# Antibody Fv variants against a COX assembly mitochondrial protein

The target was a COX assembly mitochondrial protein from Protostomia.

Target sequence: MTESANTSKYADTTKGPLGLGDPNDTSLRKVELNVKIPQKMRDKARTEKCVELVKAFEECVRNNKFLFFMNCRAENKLMQECQGKWWNDEEFRKECTKEYLEERAEYRRTGITVIPNKLHR

Starting Fv, with heavy and light chains each numbered sequentially: VH: QVQLVQSGAEVKKPGASVKVSCKASGYDFDFSLIHWVRQAPGQGLEWMGRIINMFDFTKYAPRLQDRVTMTRDTSTSTVYMELSSLRSEDTAVYYCARQSLNEDDNEFVWGQGTTVTVSS VL: DVVMTQSPLSLPVTLGQPASISCKSSQSLLHKDGNSYLNWFQQRPGQSPRRLIYKGSNRDSGVPDRFSGSGSGTDFTLKISRVEAEDVGVYYCMQMYSPMATFGQGTRLEIK

Backbone model:
Amino acid sequence: MTESANTSKYADTTKGPLGLGDPNDTSLRKVELNVKIPQKMRDKARTEKCVELVKAFEECVRNNKFLFFMNCRAENKLMQECQGKWWNDEEFRKECTKEYLEERAEYRRTGITVIPNKLHR
Amino acid sequence: QVQLVQSGAEVKKPGASVKVSCKASGYDFDFSLIHWVRQAPGQGLEWMGRIINMFDFTKYAPRLQDRVTMTRDTSTSTVYMELSSLRSEDTAVYYCARQSLNEDDNEFVWGQGTTVTVSS
Amino acid sequence: DVVMTQSPLSLPVTLGQPASISCKSSQSLLHKDGNSYLNWFQQRPGQSPRRLIYKGSNRDSGVPDRFSGSGSGTDFTLKISRVEAEDVGVYYCMQMYSPMATFGQGTRLEIK
Repeated sequence: MTESANTSKYADTTKGPLGLGDPNDTSLRKVELNVKIPQKMRDKARTEKCVELVKAFEECVRNNKFLFFMNCRAENKLMQECQGKWWNDEEFRKECTKEYLEERAEYRRTGITVIPNKLHR
Repeated sequence: QVQLVQSGAEVKKPGASVKVSCKASGYDFDFSLIHWVRQAPGQGLEWMGRIINMFDFTKYAPRLQDRVTMTRDTSTSTVYMELSSLRSEDTAVYYCARQSLNEDDNEFVWGQGTTVTVSS
Repeated sequence: DVVMTQSPLSLPVTLGQPASISCKSSQSLLHKDGNSYLNWFQQRPGQSPRRLIYKGSNRDSGVPDRFSGSGSGTDFTLKISRVEAEDVGVYYCMQMYSPMATFGQGTRLEIK
């Protein structure tokens, strides 16, 4: 064990309790900014902010499965307008970023990935 | 800058299965309809089926419905096509193609194709 | 099943001359919204297909204006006003009106 373990100048983000990275690090990699957080935003908009409009489109698709693309335009448009609203909401982006960082910190601390509850069935 | 990148070529024996992947970037994965289309050597295009990624809703061509399965993994933005009980007639190039559920998005983008060879 | 029938299946053309490809559907592709749900694709040798035309007559982004689509309901035509060497390949129509899509047999365009 080296004596330099307490220097903050060279904190290694691959360290941490399980060698999975520093749970207290709040920096974001390009893939996190450009892929992971955007995916979290889309998922939360669909499952938490636009729930009833997504349900309406899903029901329309189920009931029109032969012609859904043409017959469910109103439902599709309303759903996409709602998701677009939240996609452009800066407070929502900050919330999603904060939640992502909290989930990443917990993973680095415990080695356990908490899979978000997705309403698949 | 929508891109679909497919998995590499496969050589299979009759009776085996093949699973081809199609990884998407540069678009909203949930708002996508993914088609699978194959082309036997020297032949035309044959539609195999499609999946609506948001709801995991599939529709398969009747000729293939007993042997084909399409799935998706939202966390990796990847769609899969699995064809079982392979025959020599299944030798083809397999394509994925994306169509947006958003009518304002006119893009229709094809993957590079995956060659599957079934040799007896 | 909706059957799509293309003609001709082989189309030799002199450079600079027009070309015309017919696609007929066994049932109408015209929706009450006024659109016919018919696409045209080009496949150059050794390449993936590329969409040229959607909804019967709308040119896709980046497609030269020498390509045009026309027709409605059951009868559709793809025209190339002046064939260029890069136009060599196979052209497919595809219906997307029914629950399953179907392609025409393809038309192979070759330079004489």

All structures and binding effects were predicted from computer models of the interface, and none was measured.

1. The modeled complex suggested that heavy E103L, in CDR-H3, tightened binding relative to the starting sequence. Glutamate had formed a salt bridge with target R73. Leucine instead lay against target F68, F69, R73 and N76, with backbone hydrogen bonds to the last two. Broader nonpolar contact probably outweighed the lost polar links to R73, including those from light D33 and Y37. This mutant became the parent sequence.

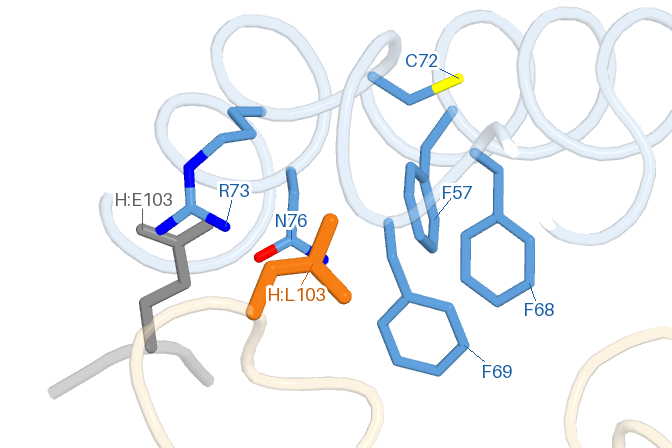
Heavy E103L with target F68, F69, R73 and N76, showing the old side chain in gray, the new in orange and target residues in blue. Throughout, dashed lines are the polar contacts of just the one model drawn; some don't hold up in repeat predictions, and the text doesn't count them.

2. For heavy F108M + light Y37L, predicted binding was stronger than that of the parent sequence. Neither side chain at heavy 108, in CDR-H3, touched the target steadily, while the CDR-L1 leucine kept tyrosine's contact with target M70. Light K55 also reached M70, and heavy M54 met target V54, although some other contacts lapsed. The benefit may have been indirect and could not be assigned to either mutation. Both were carried forward.

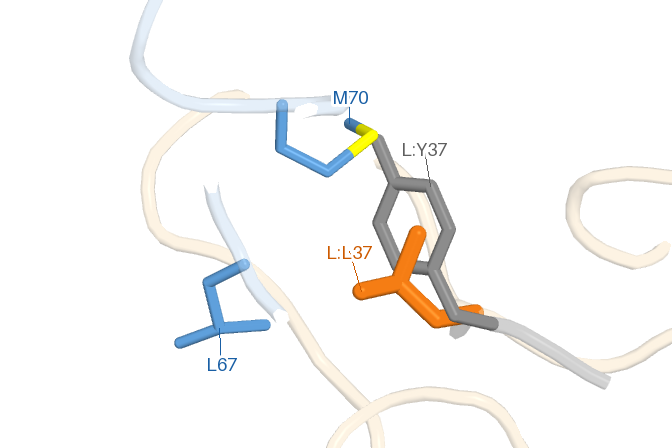
Light Y37L with target L67 and M70.

3. In CDR-L3, light M96W left predicted binding about as it was. Methionine had touched target F66, and tryptophan reached both F66 and F69. The added aromatic contact brought no evident advantage, and the parent sequence was retained.

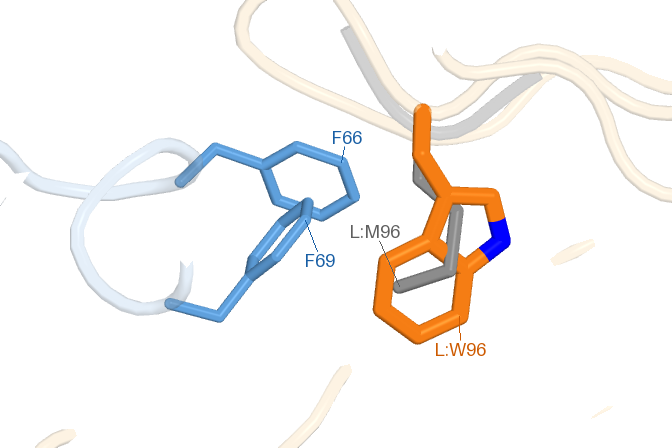
Light M96W with target F66 and F69.

4. Heavy F55R + light D33I made the Fv far less sticky toward the target in the model. The CDR-H2 phenylalanine had rested on target F57 and E58. Arginine formed a salt bridge with E58 and a hydrogen bond to the backbone of target R121, but left F57 and approached the like charge of target R62. The CDR-L1 isoleucine made fuller contact with target M70. Trading an aromatic ring for a charge was the likelier cause, although it was not tested alone. Neither mutation was kept.

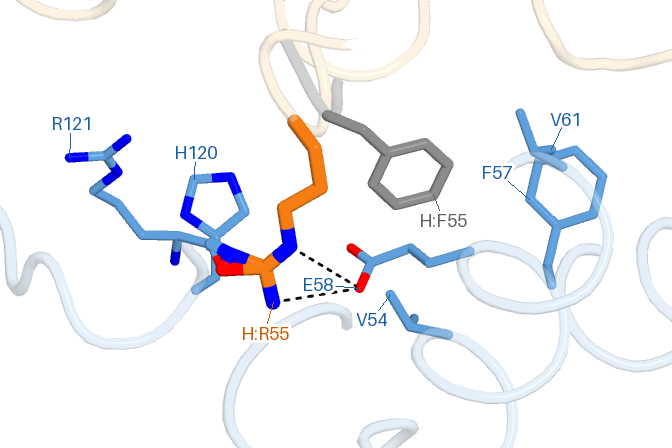
Heavy F55R with target F57, E58 and R121.

5. Modeling suggested that light D33M did not appreciably change binding. Like aspartate, methionine only grazed target M70, so this CDR-L1 position appeared peripheral. Elsewhere, heavy D30 lost its salt bridge with target R46. The parent sequence stood.

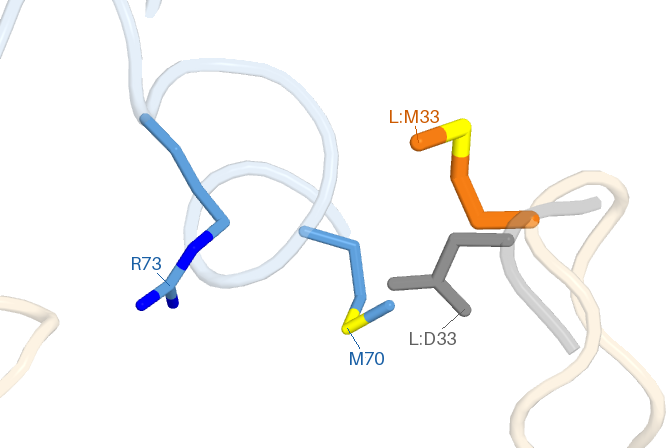
Light D33M with target M70 and R73.

6. The next mutant was heavy D28T + F31S, whose computed binding was on par with that of the parent sequence. In CDR-H1, aspartate had paired with target R42 and phenylalanine had covered target M79 and Q80. Neither replacement held a steady contact. A new backbone hydrogen bond between heavy L101 and target Q80 may have compensated, or the old contacts may have contributed little. The pair was not adopted.

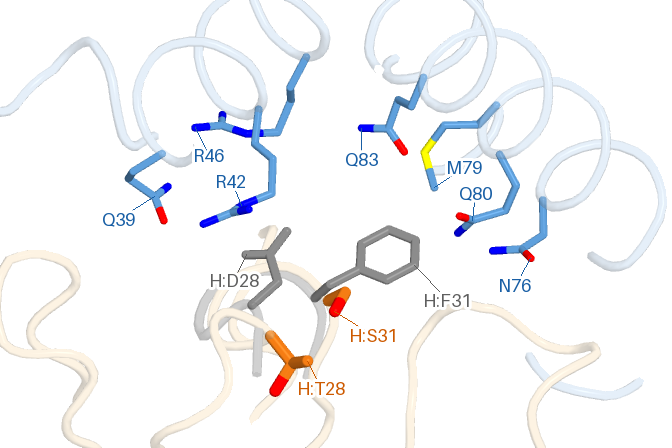
Heavy D28T + F31S with target R42, R46, M79 and Q80.

7. Light D33F + A101S, in CDR-L1 and CDR-L3, left predicted binding essentially unchanged. Phenylalanine settled against target M70, which aspartate had only brushed, and serine preserved alanine's contact with target F66. Extra hydrophobic bulk at light 33 again seemed to offer little, and the parent sequence was kept.

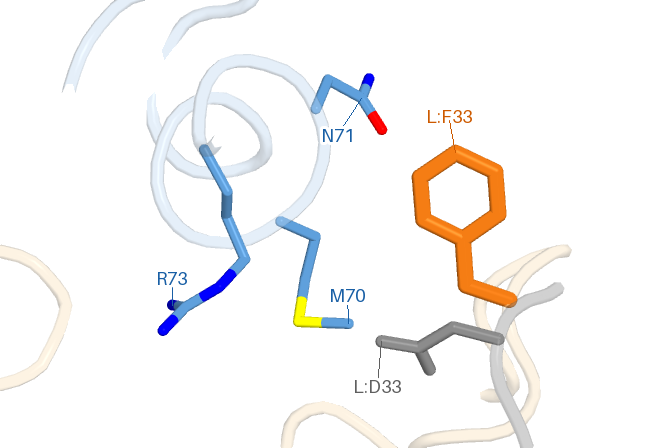
Light D33F with target M70, N71 and R73.

8. Heavy F31W + F55V was predicted to render the Fv much less adherent to the target. Tryptophan touched target R46 and M79, where phenylalanine had touched M79 and Q80. Valine met target V61 in place of F57 and E58. The Fv also shifted on the target, and heavy D28 lost its salt bridge with target R42. As in mutant 4, a large loss accompanied removal of the heavy F55 ring, suggesting an anchoring role, though the bulky tryptophan may have contributed. Both mutations were discarded.

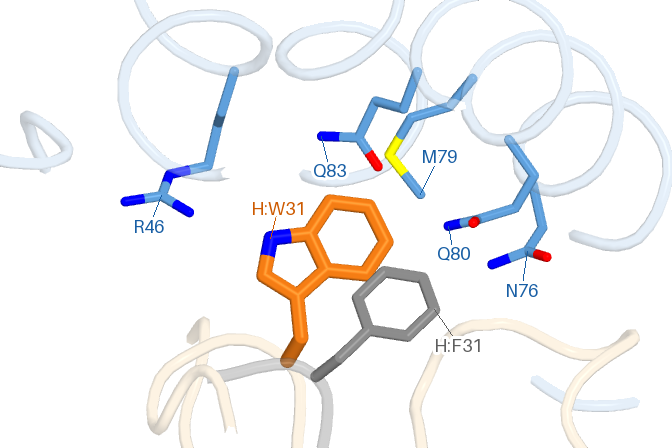
Heavy F31W with target R46, M79, Q80 and Q83.

9. The modeled complex indicated that heavy N102G, in CDR-H3, made little difference to binding. Asparagine had lain against target Q80 and hydrogen-bonded to it, whereas glycine scarcely reached it. Heavy L101 gained a backbone hydrogen bond to the same glutamine, perhaps offsetting the loss. The parent sequence was unchanged.

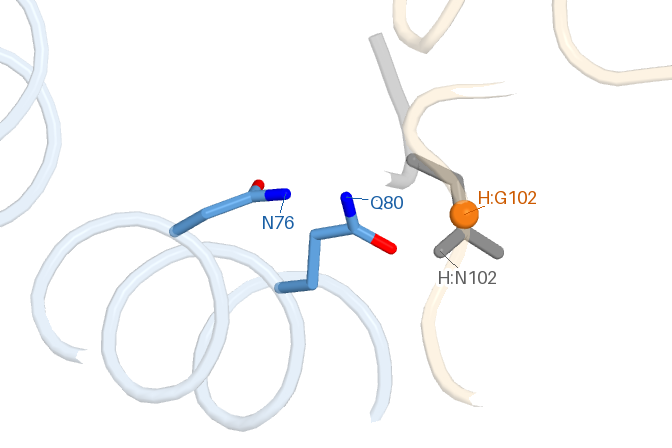
Heavy N102G with target N76 and Q80.

10. For heavy F31E + F57I, computed binding was stronger than that of the parent sequence. At heavy 31, nonpolar contact with target M79 and Q80 gave way to a salt bridge with target R46 and hydrogen bonds to Q80 and Q83. A carboxylate plausibly suited these polar helical residues. In CDR-H2, phenylalanine had spanned target E58, V61 and R62, while isoleucine touched only R62. Heavy F55 and L101 gained contacts with target V54 and F57, respectively. The mutations were not separated, and both entered the parent sequence.

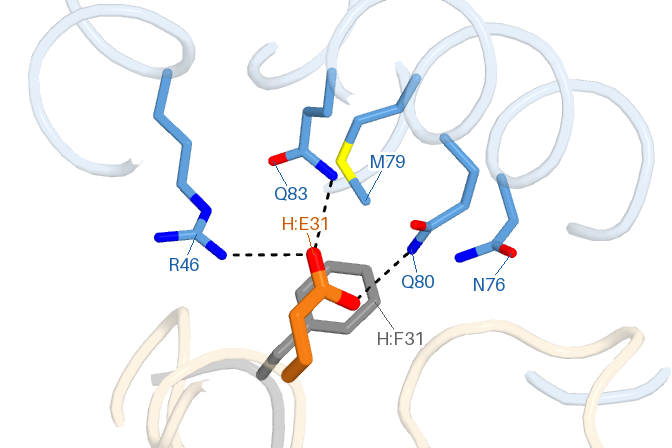
Heavy F31E with target R46, M79, Q80 and Q83.

11. In CDR-H3, heavy L101F + L103E weakened predicted binding. Phenylalanine kept leucine's contacts with target F57 and F68 and its backbone hydrogen bond to target N76. Glutamate at heavy 103 touched only target R73, giving up F57, F69, N76 and the backbone hydrogen bonds without restoring the original salt bridge. Those losses offered one explanation, but either mutation could have been responsible. Neither was retained.

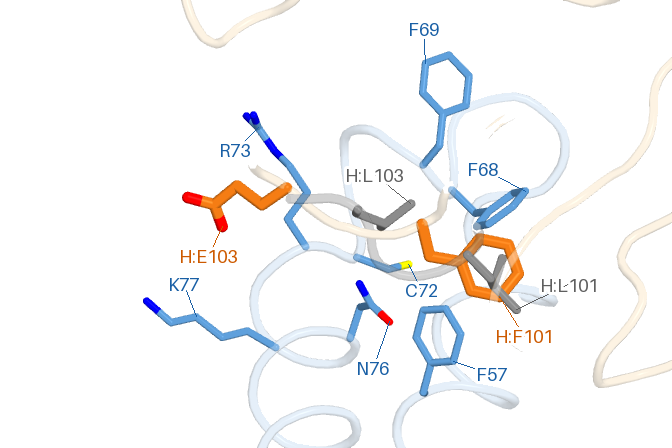
Heavy L101F + L103E with target F57, F68, F69, R73 and N76.

12. Heavy L101F alone made the Fv far less sticky in the model. The ring still met target F57 and F68, but the backbone hydrogen bond to target N76 disappeared, as did the links from heavy D28 to target R46 and from heavy E31 to target Q83. The larger side chain probably fitted poorly. Because mutant 11 suffered less, glutamate at heavy 103 may have eased that fit, making the advantage of leucine there dependent on its neighbors. The parent sequence was kept.

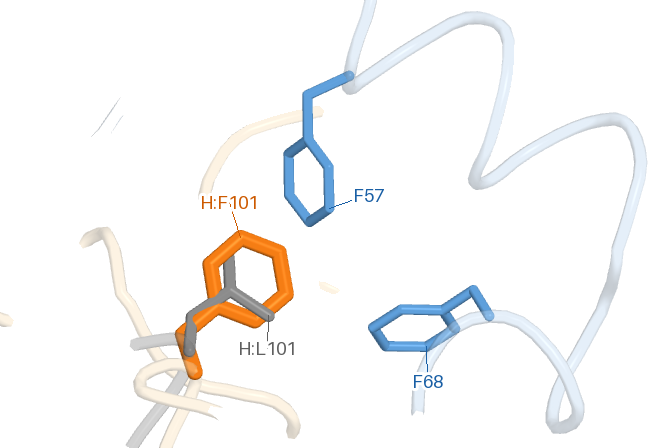
Heavy L101F with target F57 and F68.

13. The model suggested that heavy L33A + L103F neither tightened nor loosened binding appreciably. In CDR-H1, alanine lost leucine's contact with target F68. Phenylalanine at heavy 103 picked up F68 while preserving that position's other contacts and backbone hydrogen bonds, so the two changes may have balanced. Neither was carried forward.

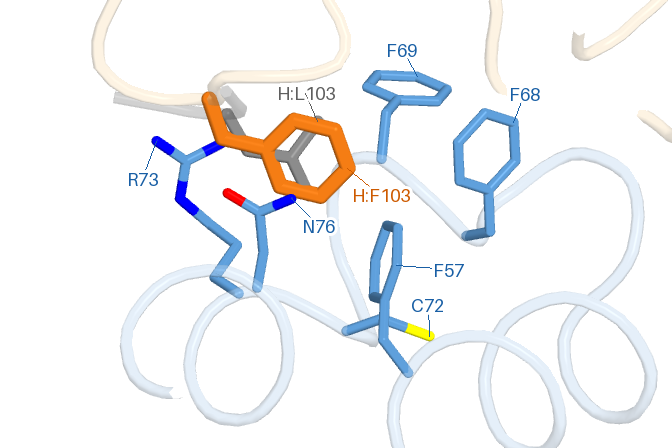
Heavy L103F with target F57, F68, F69, R73 and N76.

14. For heavy E31F + I57L, predicted binding was weaker than that of the parent sequence. Phenylalanine returned to target M79 and Q80, forfeiting the salt bridge with target R46 and the hydrogen bonds to Q80 and Q83. Leucine touched target R62 as isoleucine had. This supported a preference for glutamate at heavy 31, although side-chain shape at heavy 57 could also have mattered. The parent sequence stood.

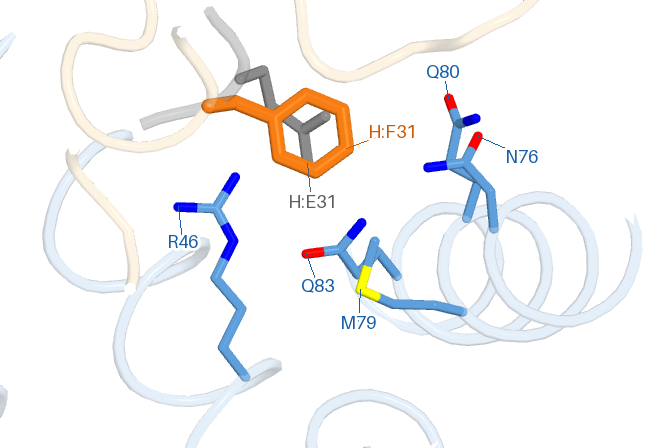
Heavy E31F with target R46, M79, Q80 and Q83.

The best design overall was mutant 10, which carried heavy F31E + F57I + E103L + F108M and light Y37L. Its interface was modeled with confidence, and its predicted binding was far stronger than that of the starting Fv.

Final sequence: VH: QVQLVQSGAEVKKPGASVKVSCKASGYDFDESLIHWVRQAPGQGLEWMGRIINMFDITKYAPRLQDRVTMTRDTSTSTVYMELSSLRSEDTAVYYCARQSLNLDDNEMVWGQGTTVTVSS VL: DVVMTQSPLSLPVTLGQPASISCKSSQSLLHKDGNSLLNWFQQRPGQSPRRLIYKGSNRDSGVPDRFSGSGSGTDFTLKISRVEAEDVGVYYCMQMYSPMATFGQGTRLEIK

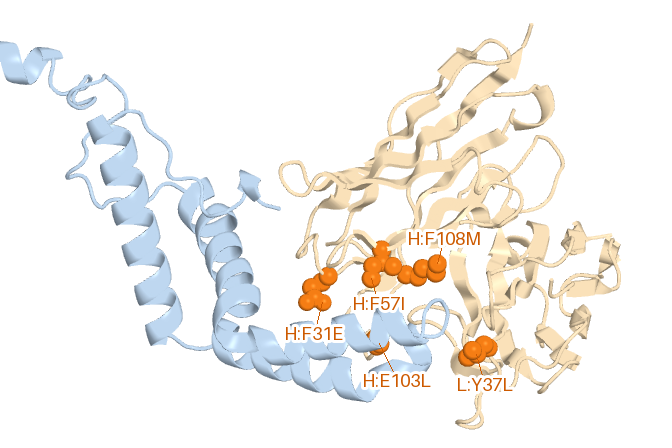
The final complex, with the target in pale blue, the Fv in pale orange and side chains that differ from the start as orange spheres.

Against this target, the predictions favored a hydrophobic center with an acidic edge. Leucines at heavy 101 and 103 covered target F57, F68 and F69 while their backbones bonded to N76, and phenylalanine was tolerated at heavy 103 alongside L33A. An aromatic ring at heavy 55 appeared to suit the helix bearing target V54, F57 and E58. Heavy W47 and light H31, L37 and M96 held the target segment from F66 to N71. At the edge, heavy D28, D30 and E31 complemented target R42 and R46, with E31 also bonding to Q80 and Q83. The predictions disfavored phenylalanine at heavy 101 and, on evidence from paired mutations only, arginine or valine at heavy 55. Added bulk at light 33 or 96 brought no predicted gain.